# Shaping a minibinder against a YtkA-like domain

A methionine, the second of an adjacent pair, sits in a loop beside the β-strands of the target, a YtkA-like domain-containing protein from Chloroflexota. This loop, a neighbouring loop and the strands formed the site for a 90-residue minibinder.

Target sequence: MIRTTALFVVIGFALIGCRESAQPPTTTPEGTPQIDITVDTESTRVGDTVLIVTVTDTAGAPVDAQEIRVRADMTHAGMMPVLGQTDSGEDGRYRVPLQWSMGGSWTVTVTVVLPNGVTAEDTFDFEIES

Starting binder: QARRRSRRGAGRSAEGLSWDEELFLSRVYRDFKDYFQRQGGDDPDQVEYYFRRFLRQQNYSDHQRRLIRRVYDDYMSYLRSYFERKRRAQ

Predicted structure:
Amino acid sequence: MIRTTALFVVIGFALIGCRESAQPPTTTPEGTPQIDITVDTESTRVGDTVLIVTVTDTAGAPVDAQEIRVRADMTHAGMMPVLGQTDSGEDGRYRVPLQWSMGGSWTVTVTVVLPNGVTAEDTFDFEIES
Amino acid sequence: QARRRSRRGAGRSAEGLSWDEELFLSRVYRDFKDYFQRQGGDDPDQVEYYFRRFLRQQNYSDHQRRLIRRVYDDYMSYLRSYFERKRRAQ
């Protein structure tokens, strides 16, 4: 049987490495993308704000996201979550409009949707003044 | 500003709803709050009456109305709590 030879021939093609630009990011489609997410808010008072979401890779370079989705939940049960999104940004910075509906403790979940459809997600805590 | 990263899985997920459907439901909630306040409303006991009036004035599709019906009790709970807390903060 001659089929045993097939297990070695194609491997060299995938291991040639040093294809430009495709090597440093080790994003795995099955796992969590290797990016860093930070979030700040222009206002910590009840009412309108803009969340500034910054997305970078492990080398600190800006990441182009297809979409940024935000879900803000109050830590108290029984309040409607507040949602925001944007599909435009510059240099890995994204402005997400959002309204703080009440004062108190909030948990903000940020979901980054990458162009290949893979997502990354982190949560952040904020205190909002009435 | 109190900004930090947290690894808590305490968020509420709306299983069975797409992101766009959640956005729609969130917009309905916000639009109603504005409507109720424009009517001079601040009494949690009047919320359901005005919410039904509000819905009759909208051009929502059949699909959209089914979504609202699925979360109707949640809306009533959220809206009552919102206006109760707002009244208490005065």

All structures and binding outcomes described here were computed, and none was measured.

That methionine, target M80, lay against binder Y29 and Y78 in the starting model. Binder helix 1 covered the strands, with W19 against target R69, L83 and Q85, and E22 paired with target R71. On helix 3, binder Y82 and R85 met target M102. Each step below was compared with the working design, the best one up to that point. Substitutions always refer to the binder.

## The aromatic residues of helices 1 and 3

Step 1, Y82->L on helix 3, brought a large predicted loss. The tyrosine had rested on target S101 and M102, whereas leucine only grazed M102. The binder shifted, and its L23 lost touch with target Q85. Leucine is hydrophobic, but probably lacked the reach and flat surface to cover this loop.

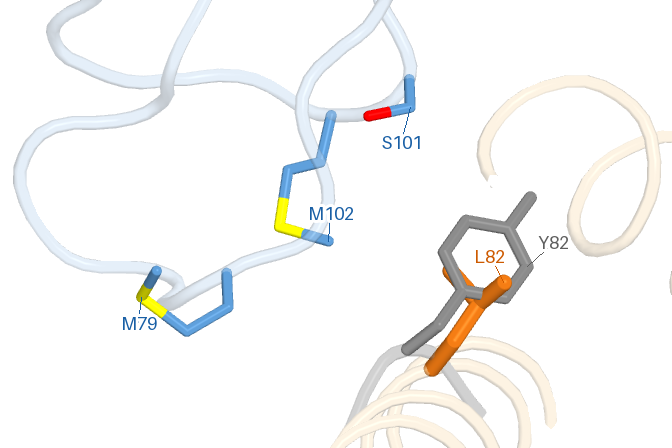
Y82->L near target M79, S101 and M102, with the old side chain in gray, the new one in orange and target residues in blue. Here and below, any dashes link polar atoms that lie close in one sampled model; the text follows the consensus of the predictions, so the two can differ.

Step 2 made W19->H in helix 1, and the variant ranked far worse. Tryptophan had spread over target R69, L83 and Q85 and hydrogen-bonded to Q85. With histidine, the binder could not be placed reliably. A small, polar ring may be a poor cover for a leucine and the aliphatic stems of its neighbours.

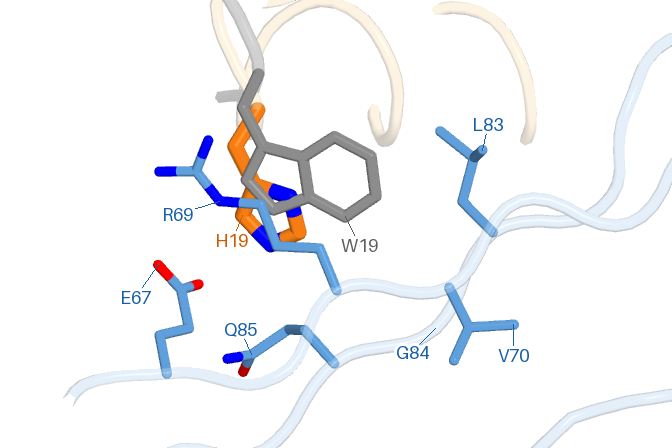
W19->H beside target R69, L83 and Q85.

In step 3, Y78->R on helix 3 left the ranking essentially unchanged. Tyrosine had lain along target G78, M79 and M80. Arginine kept contact with the methionines and hydrogen-bonded to the backbone of G78 and M79, while a shift let binder S26 bond to the backbone of target L83. These polar contacts may have compensated for the ring. The starting binder remained the working design.

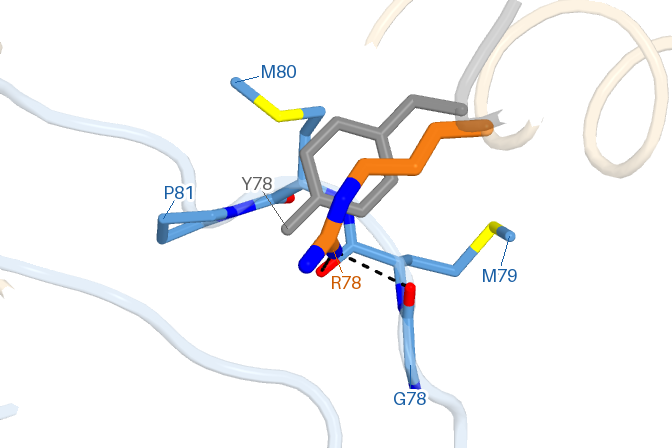
Y78->R along target G78, M79, M80 and P81.

## Helix 3 and the N-terminal loop

Step 4, H63->R, made no appreciable difference in silico. Neither residue held a steady target contact from this part of helix 3, which plausibly explains the indifference.

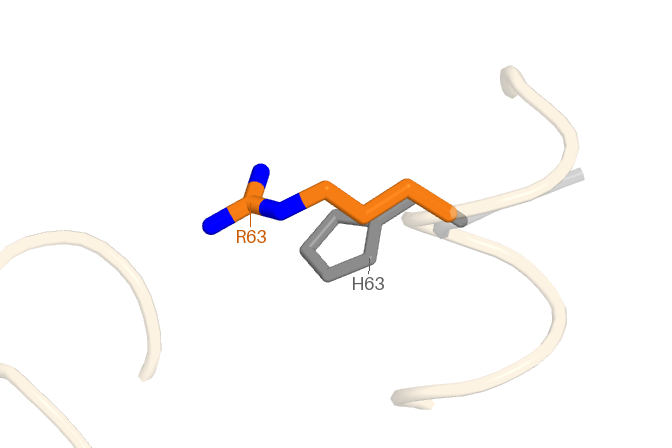
H63->R, with no target residue near enough to be drawn.

With K86->D in step 5, the binder was predicted to bind more weakly. The helix 3 lysine had only brushed target M102, and aspartate made no lasting contact. So small a change explains little, although replacing a positive charge with a negative one might disfavor binding to a target that is acidic overall.

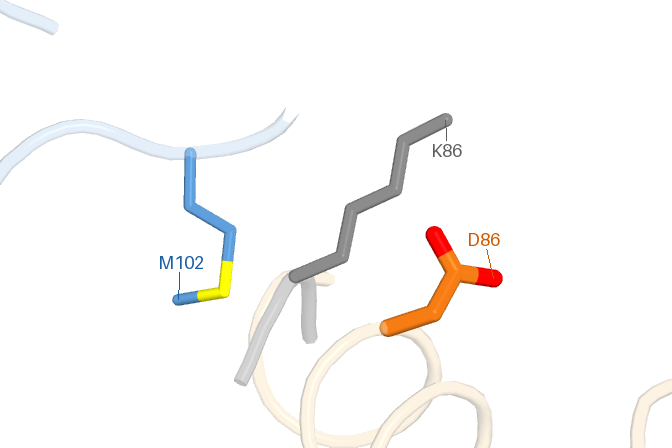
K86->D near target M102.

Step 6 combined A2->S and S6->A in the N-terminal loop with Y82->R, and ranked far worse. Binder S2 settled against target F124, while position 6 remained marginal. Arginine at 82 kept target M102 but lost S101, and in the shifted complex binder R85 left target M79 and M102. Losing the tyrosine was a likely cause, given step 1, but it was not isolated here.

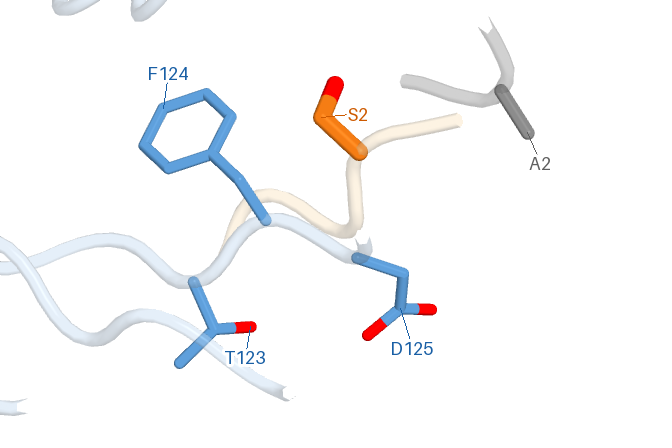
A2->S near target T123, F124 and D125, with the old binder laid onto the new pose.

Step 7, S81->N on helix 3, produced a predicted gain. Serine had scarcely reached target G78 and M79, whereas asparagine hydrogen-bonded to the backbone of G78. Glycine leaves its backbone accessible, and the longer side chain probably helped by spanning the gap. The N81 variant became the working design.

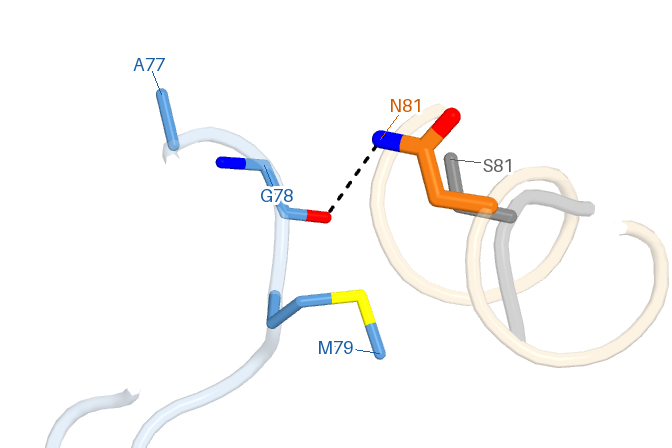
S81->N beside target A77, G78 and M79.

Step 8 introduced R7->W, K33->H and Y82->L together, and the variant underperformed badly in silico. Beforehand, the backbone of loop residue R7 had bonded to target D122, K33 on helix 1 had lacked a steady partner, and Y82 had lain against target M79 and M102. Afterwards, no dependable binding mode emerged. Y82->L had been damaging alone and may have sufficed, though the other substitutions could have contributed.

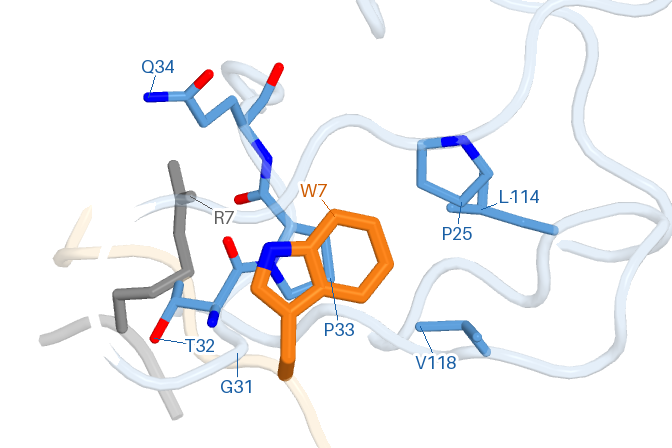
R7->W near target T32, P33 and Q34, with the variant laid onto the earlier design's pose.

## Around target M80 and L83

After A14->F in step 9, the binder was predicted to bind more tightly. This N-terminal loop position went from glancing contact with target R71 to packing against target M80. Methionine's flexible, polarizable side chain suits an aromatic partner, which may explain the gain. As the binder shifted, its R85 reached target H76, while its A2 left target F126 and its R5 lost a salt bridge to target D125. F14 was carried forward.

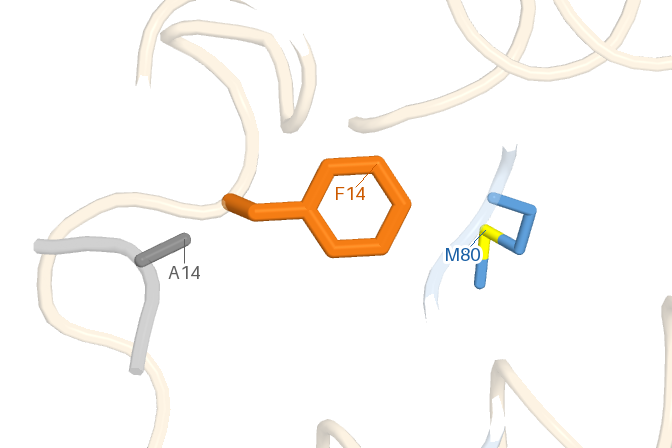
A14->F beside target M80.

Step 10, comprising R3->E, L23->V and K86->M, ranked worse. Position 3 had no steady partner before or after, and position 86 still only skimmed target M102. On helix 1, L23 had packed against target L83 and Q85, but the shorter valine hardly reached L83. The binder moved, gaining some packing at target M79, M80 and G84 but losing other contacts, including the hydrogen bond from its W19 to target Q85. Either the smaller side chain or the reduced positive charge could have been responsible.

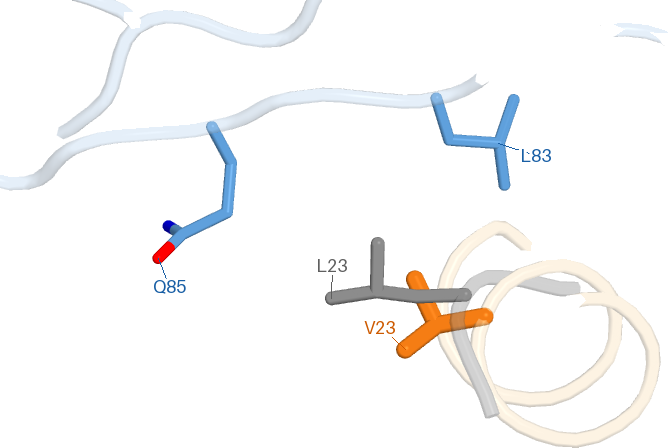
L23->V facing target L83 and Q85.

Step 11 joined W19->F, Y29->H and Y75->L, and the result outperformed the working design in silico. Phenylalanine still covered target R69, L83 and Q85 without tryptophan's hydrogen bond, so that bond appeared dispensable. H29 on helix 1 retained contact with target M80, and L75 on helix 3 packed against M80 where tyrosine had made only slight contact.

The binder also resettled. Its S13 met target P81, its K33 hydrogen-bonded to target Q99, and its Y82 bonded to the backbone of target S101, although its L23 left target Q85. No single substitution could be credited, and all three entered the working design.

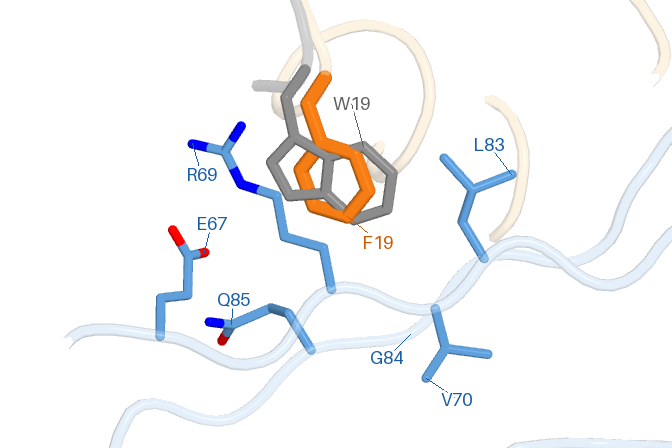
W19->F over target R69, L83 and Q85.

Step 12 tried Q1->R, F19->R and V71->Y, with a large predicted loss. Binder Q1 had been at the fringe of target D40, and V71 on helix 3 had held no steady contact. The variant had no credible docked position. Suspicion fell mainly on position 19, where a charged chain replaced a buried ring next to the likewise positive target R69, although the combination left this unproven.

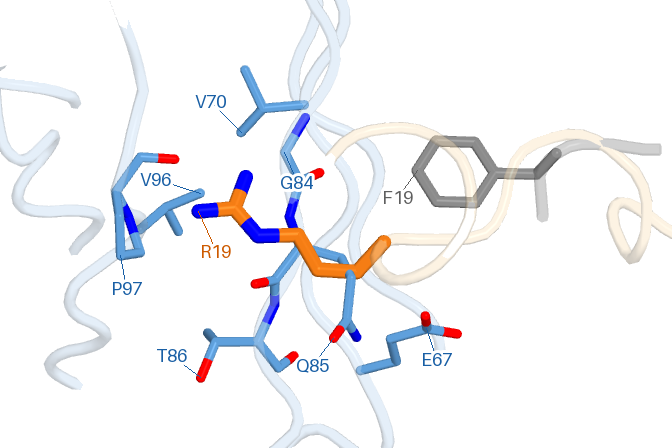
F19->R near target E67, G84 and Q85, with the variant laid onto the earlier design's pose.

## The target's loops and the strands beside them

Y82->K, in step 13, was predicted to bind far worse. Tyrosine had both packed against target S101 and M102 and bonded to the S101 backbone. Lysine barely met S101, and the binder adopted a different pose. Together with the leucine and arginine variants, this suggested that neither hydrophobicity nor length could replace the phenolic ring.

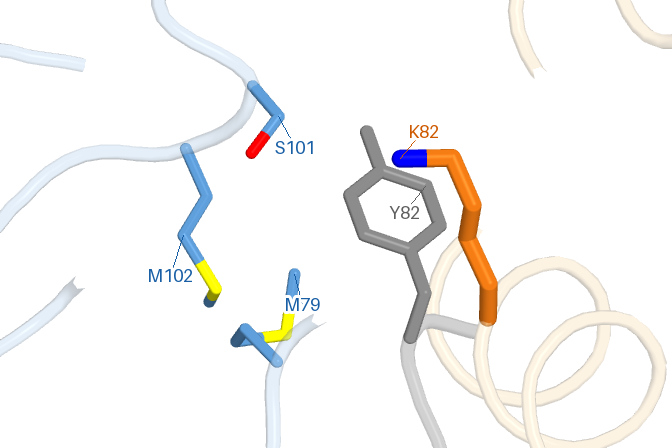
Y82->K near target M79, S101 and M102.

Step 14, K33->H, ranked level with the working design and was not kept. The hydrogen bond to target Q99 disappeared, while binder E22 gained contact with target L83. The lost bond was probably worth little, as is common when water can satisfy both partners.

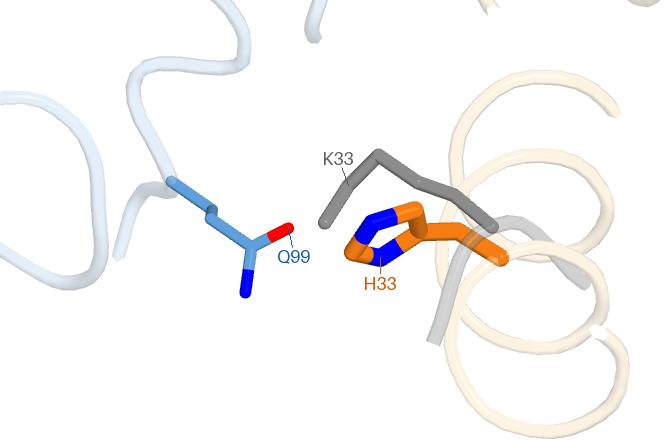
K33->H near target Q99.

In step 15, F19->Q alone caused a large predicted loss. With the ring gone from target R69, L83 and Q85, the model no longer placed the binder with confidence. Glutamine offers hydrogen bonds but little nonpolar surface, which supported the inference that packing mattered most here.

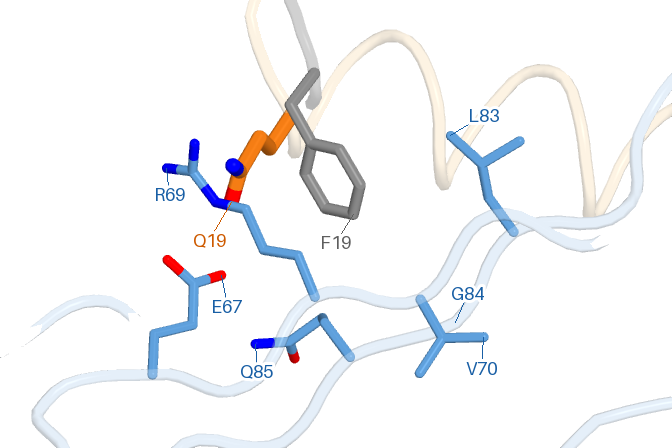
F19->Q near target R69, L83 and Q85, with the variant laid onto the earlier design's pose.

Step 16 made N81->K, with no clear predicted change. Lysine packed against target G78 in place of the backbone hydrogen bond, and a shift brought binder R7 onto target T107. Reaching G78, which serine had hardly done, may have mattered more than the type of contact. N81 stayed in the working design.

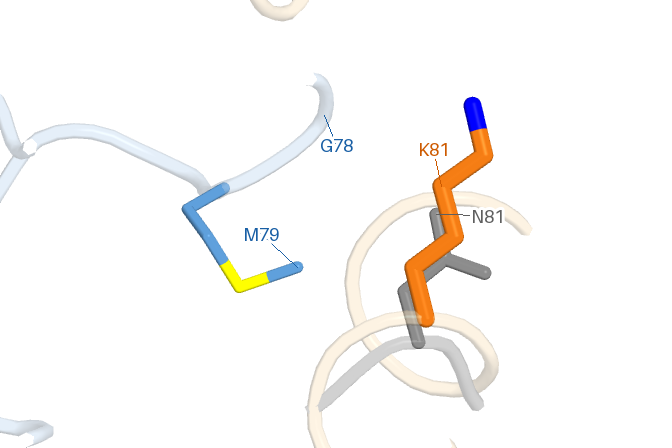
N81->K beside target G78 and M79.

## The N-terminal loop and helix 1

R7->G, in step 17, performed about equally in silico and was not adopted. By then the arginine only brushed target T123, and glycine made no steady contact. The side chain apparently contributed little.

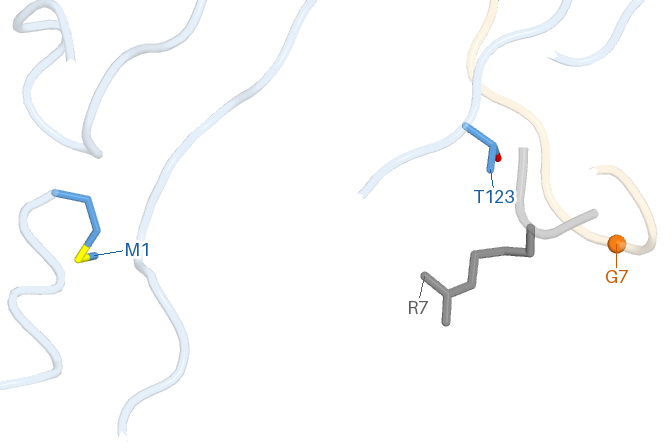
R7->G near target M1 and T123.

Step 18, E22->K on helix 1, was predicted to bind much more weakly. Glutamate had formed a salt bridge with target R71, whereas lysine merely grazed target L83. The binder shifted, pulling its S13 off target P81 and its L75 off target M80. Charge reversal probably turned attraction into repulsion, showing how a local partner can outweigh the target's overall acidity.

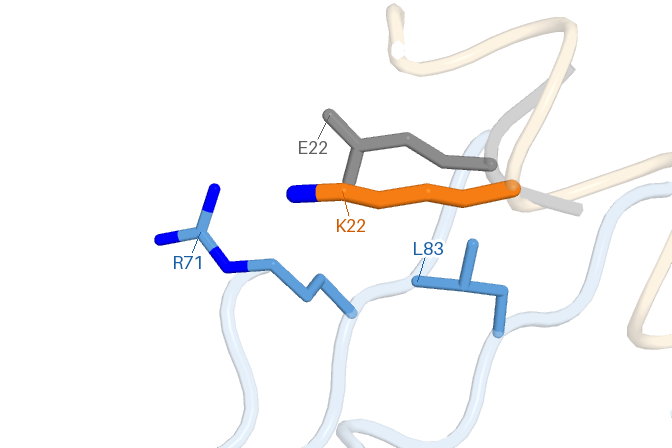
E22->K near target R71 and L83.

Step 19 combined R3->K, F19->L and L23->I, and ranked far worse. Binder R3 had only skirted target F124 and D125, but F19 and L23 had both pressed against target L83. No trustworthy complex was obtained for the variant. Although chemically conservative, the substitutions removed a flat ring and moved a branch point on the same patch, and either change could have spoiled the fit.

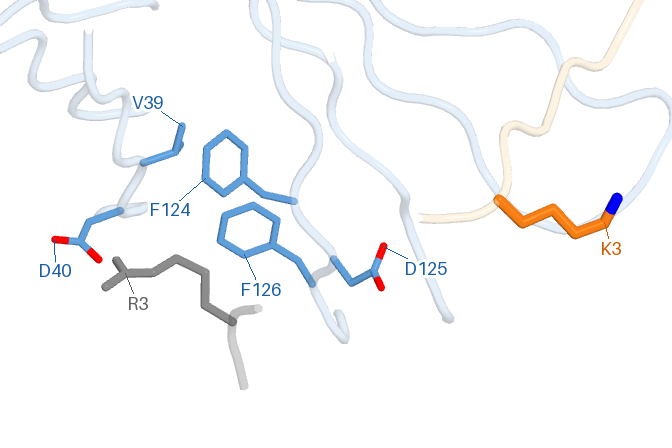
R3->K near target F124, D125 and F126, with the variant laid onto the earlier design's pose.

## What the target asks of a binder

The best design was the one from step 11, carrying A14->F, W19->F, Y29->H, Y75->L and S81->N. It ranked far better than the start, and its interface was predicted with confidence.

Final binder: QARRRSRRGAGRSFEGLSFDEELFLSRVHRDFKDYFQRQGGDDPDQVEYYFRRFLRQQNYSDHQRRLIRRVYDDLMSYLRNYFERKRRAQ

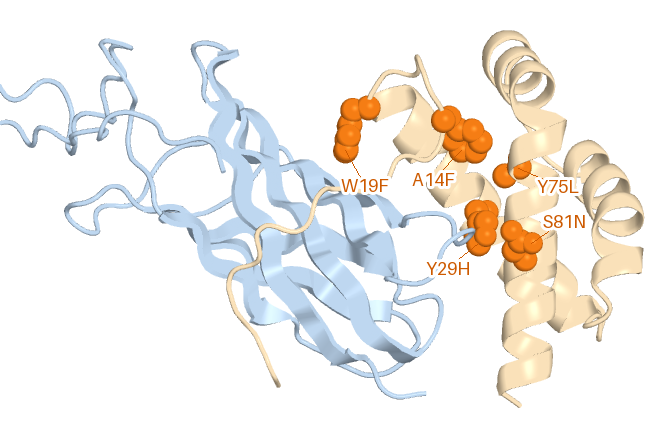
The final complex, with the target in pale blue, the binder in pale orange and side chains that differ from the start as orange spheres.

On the strands, the predictions favored a large, nonpolar aromatic ring, phenylalanine or tryptophan, at binder position 19 over target R69, L83 and Q85. They also favored glutamate at 22 opposite target R71. Leucine at 23 appeared to suit target L83, though it was only replaced in combinations.

At the loops, they favored tyrosine at binder position 82 against target S101 and M102, and packing around target M80, supplied by binder F14, H29, L75 and Y78. Position 81 did best with a side chain long enough to reach target G78. Binder positions 7, 33, 63 and 78 each tolerated a replacement.

The changes to avoid, by these predictions, were small, polar or aliphatic residues at 19, loss of the tyrosine at 82, a positive charge at 22 and a negative one at 86.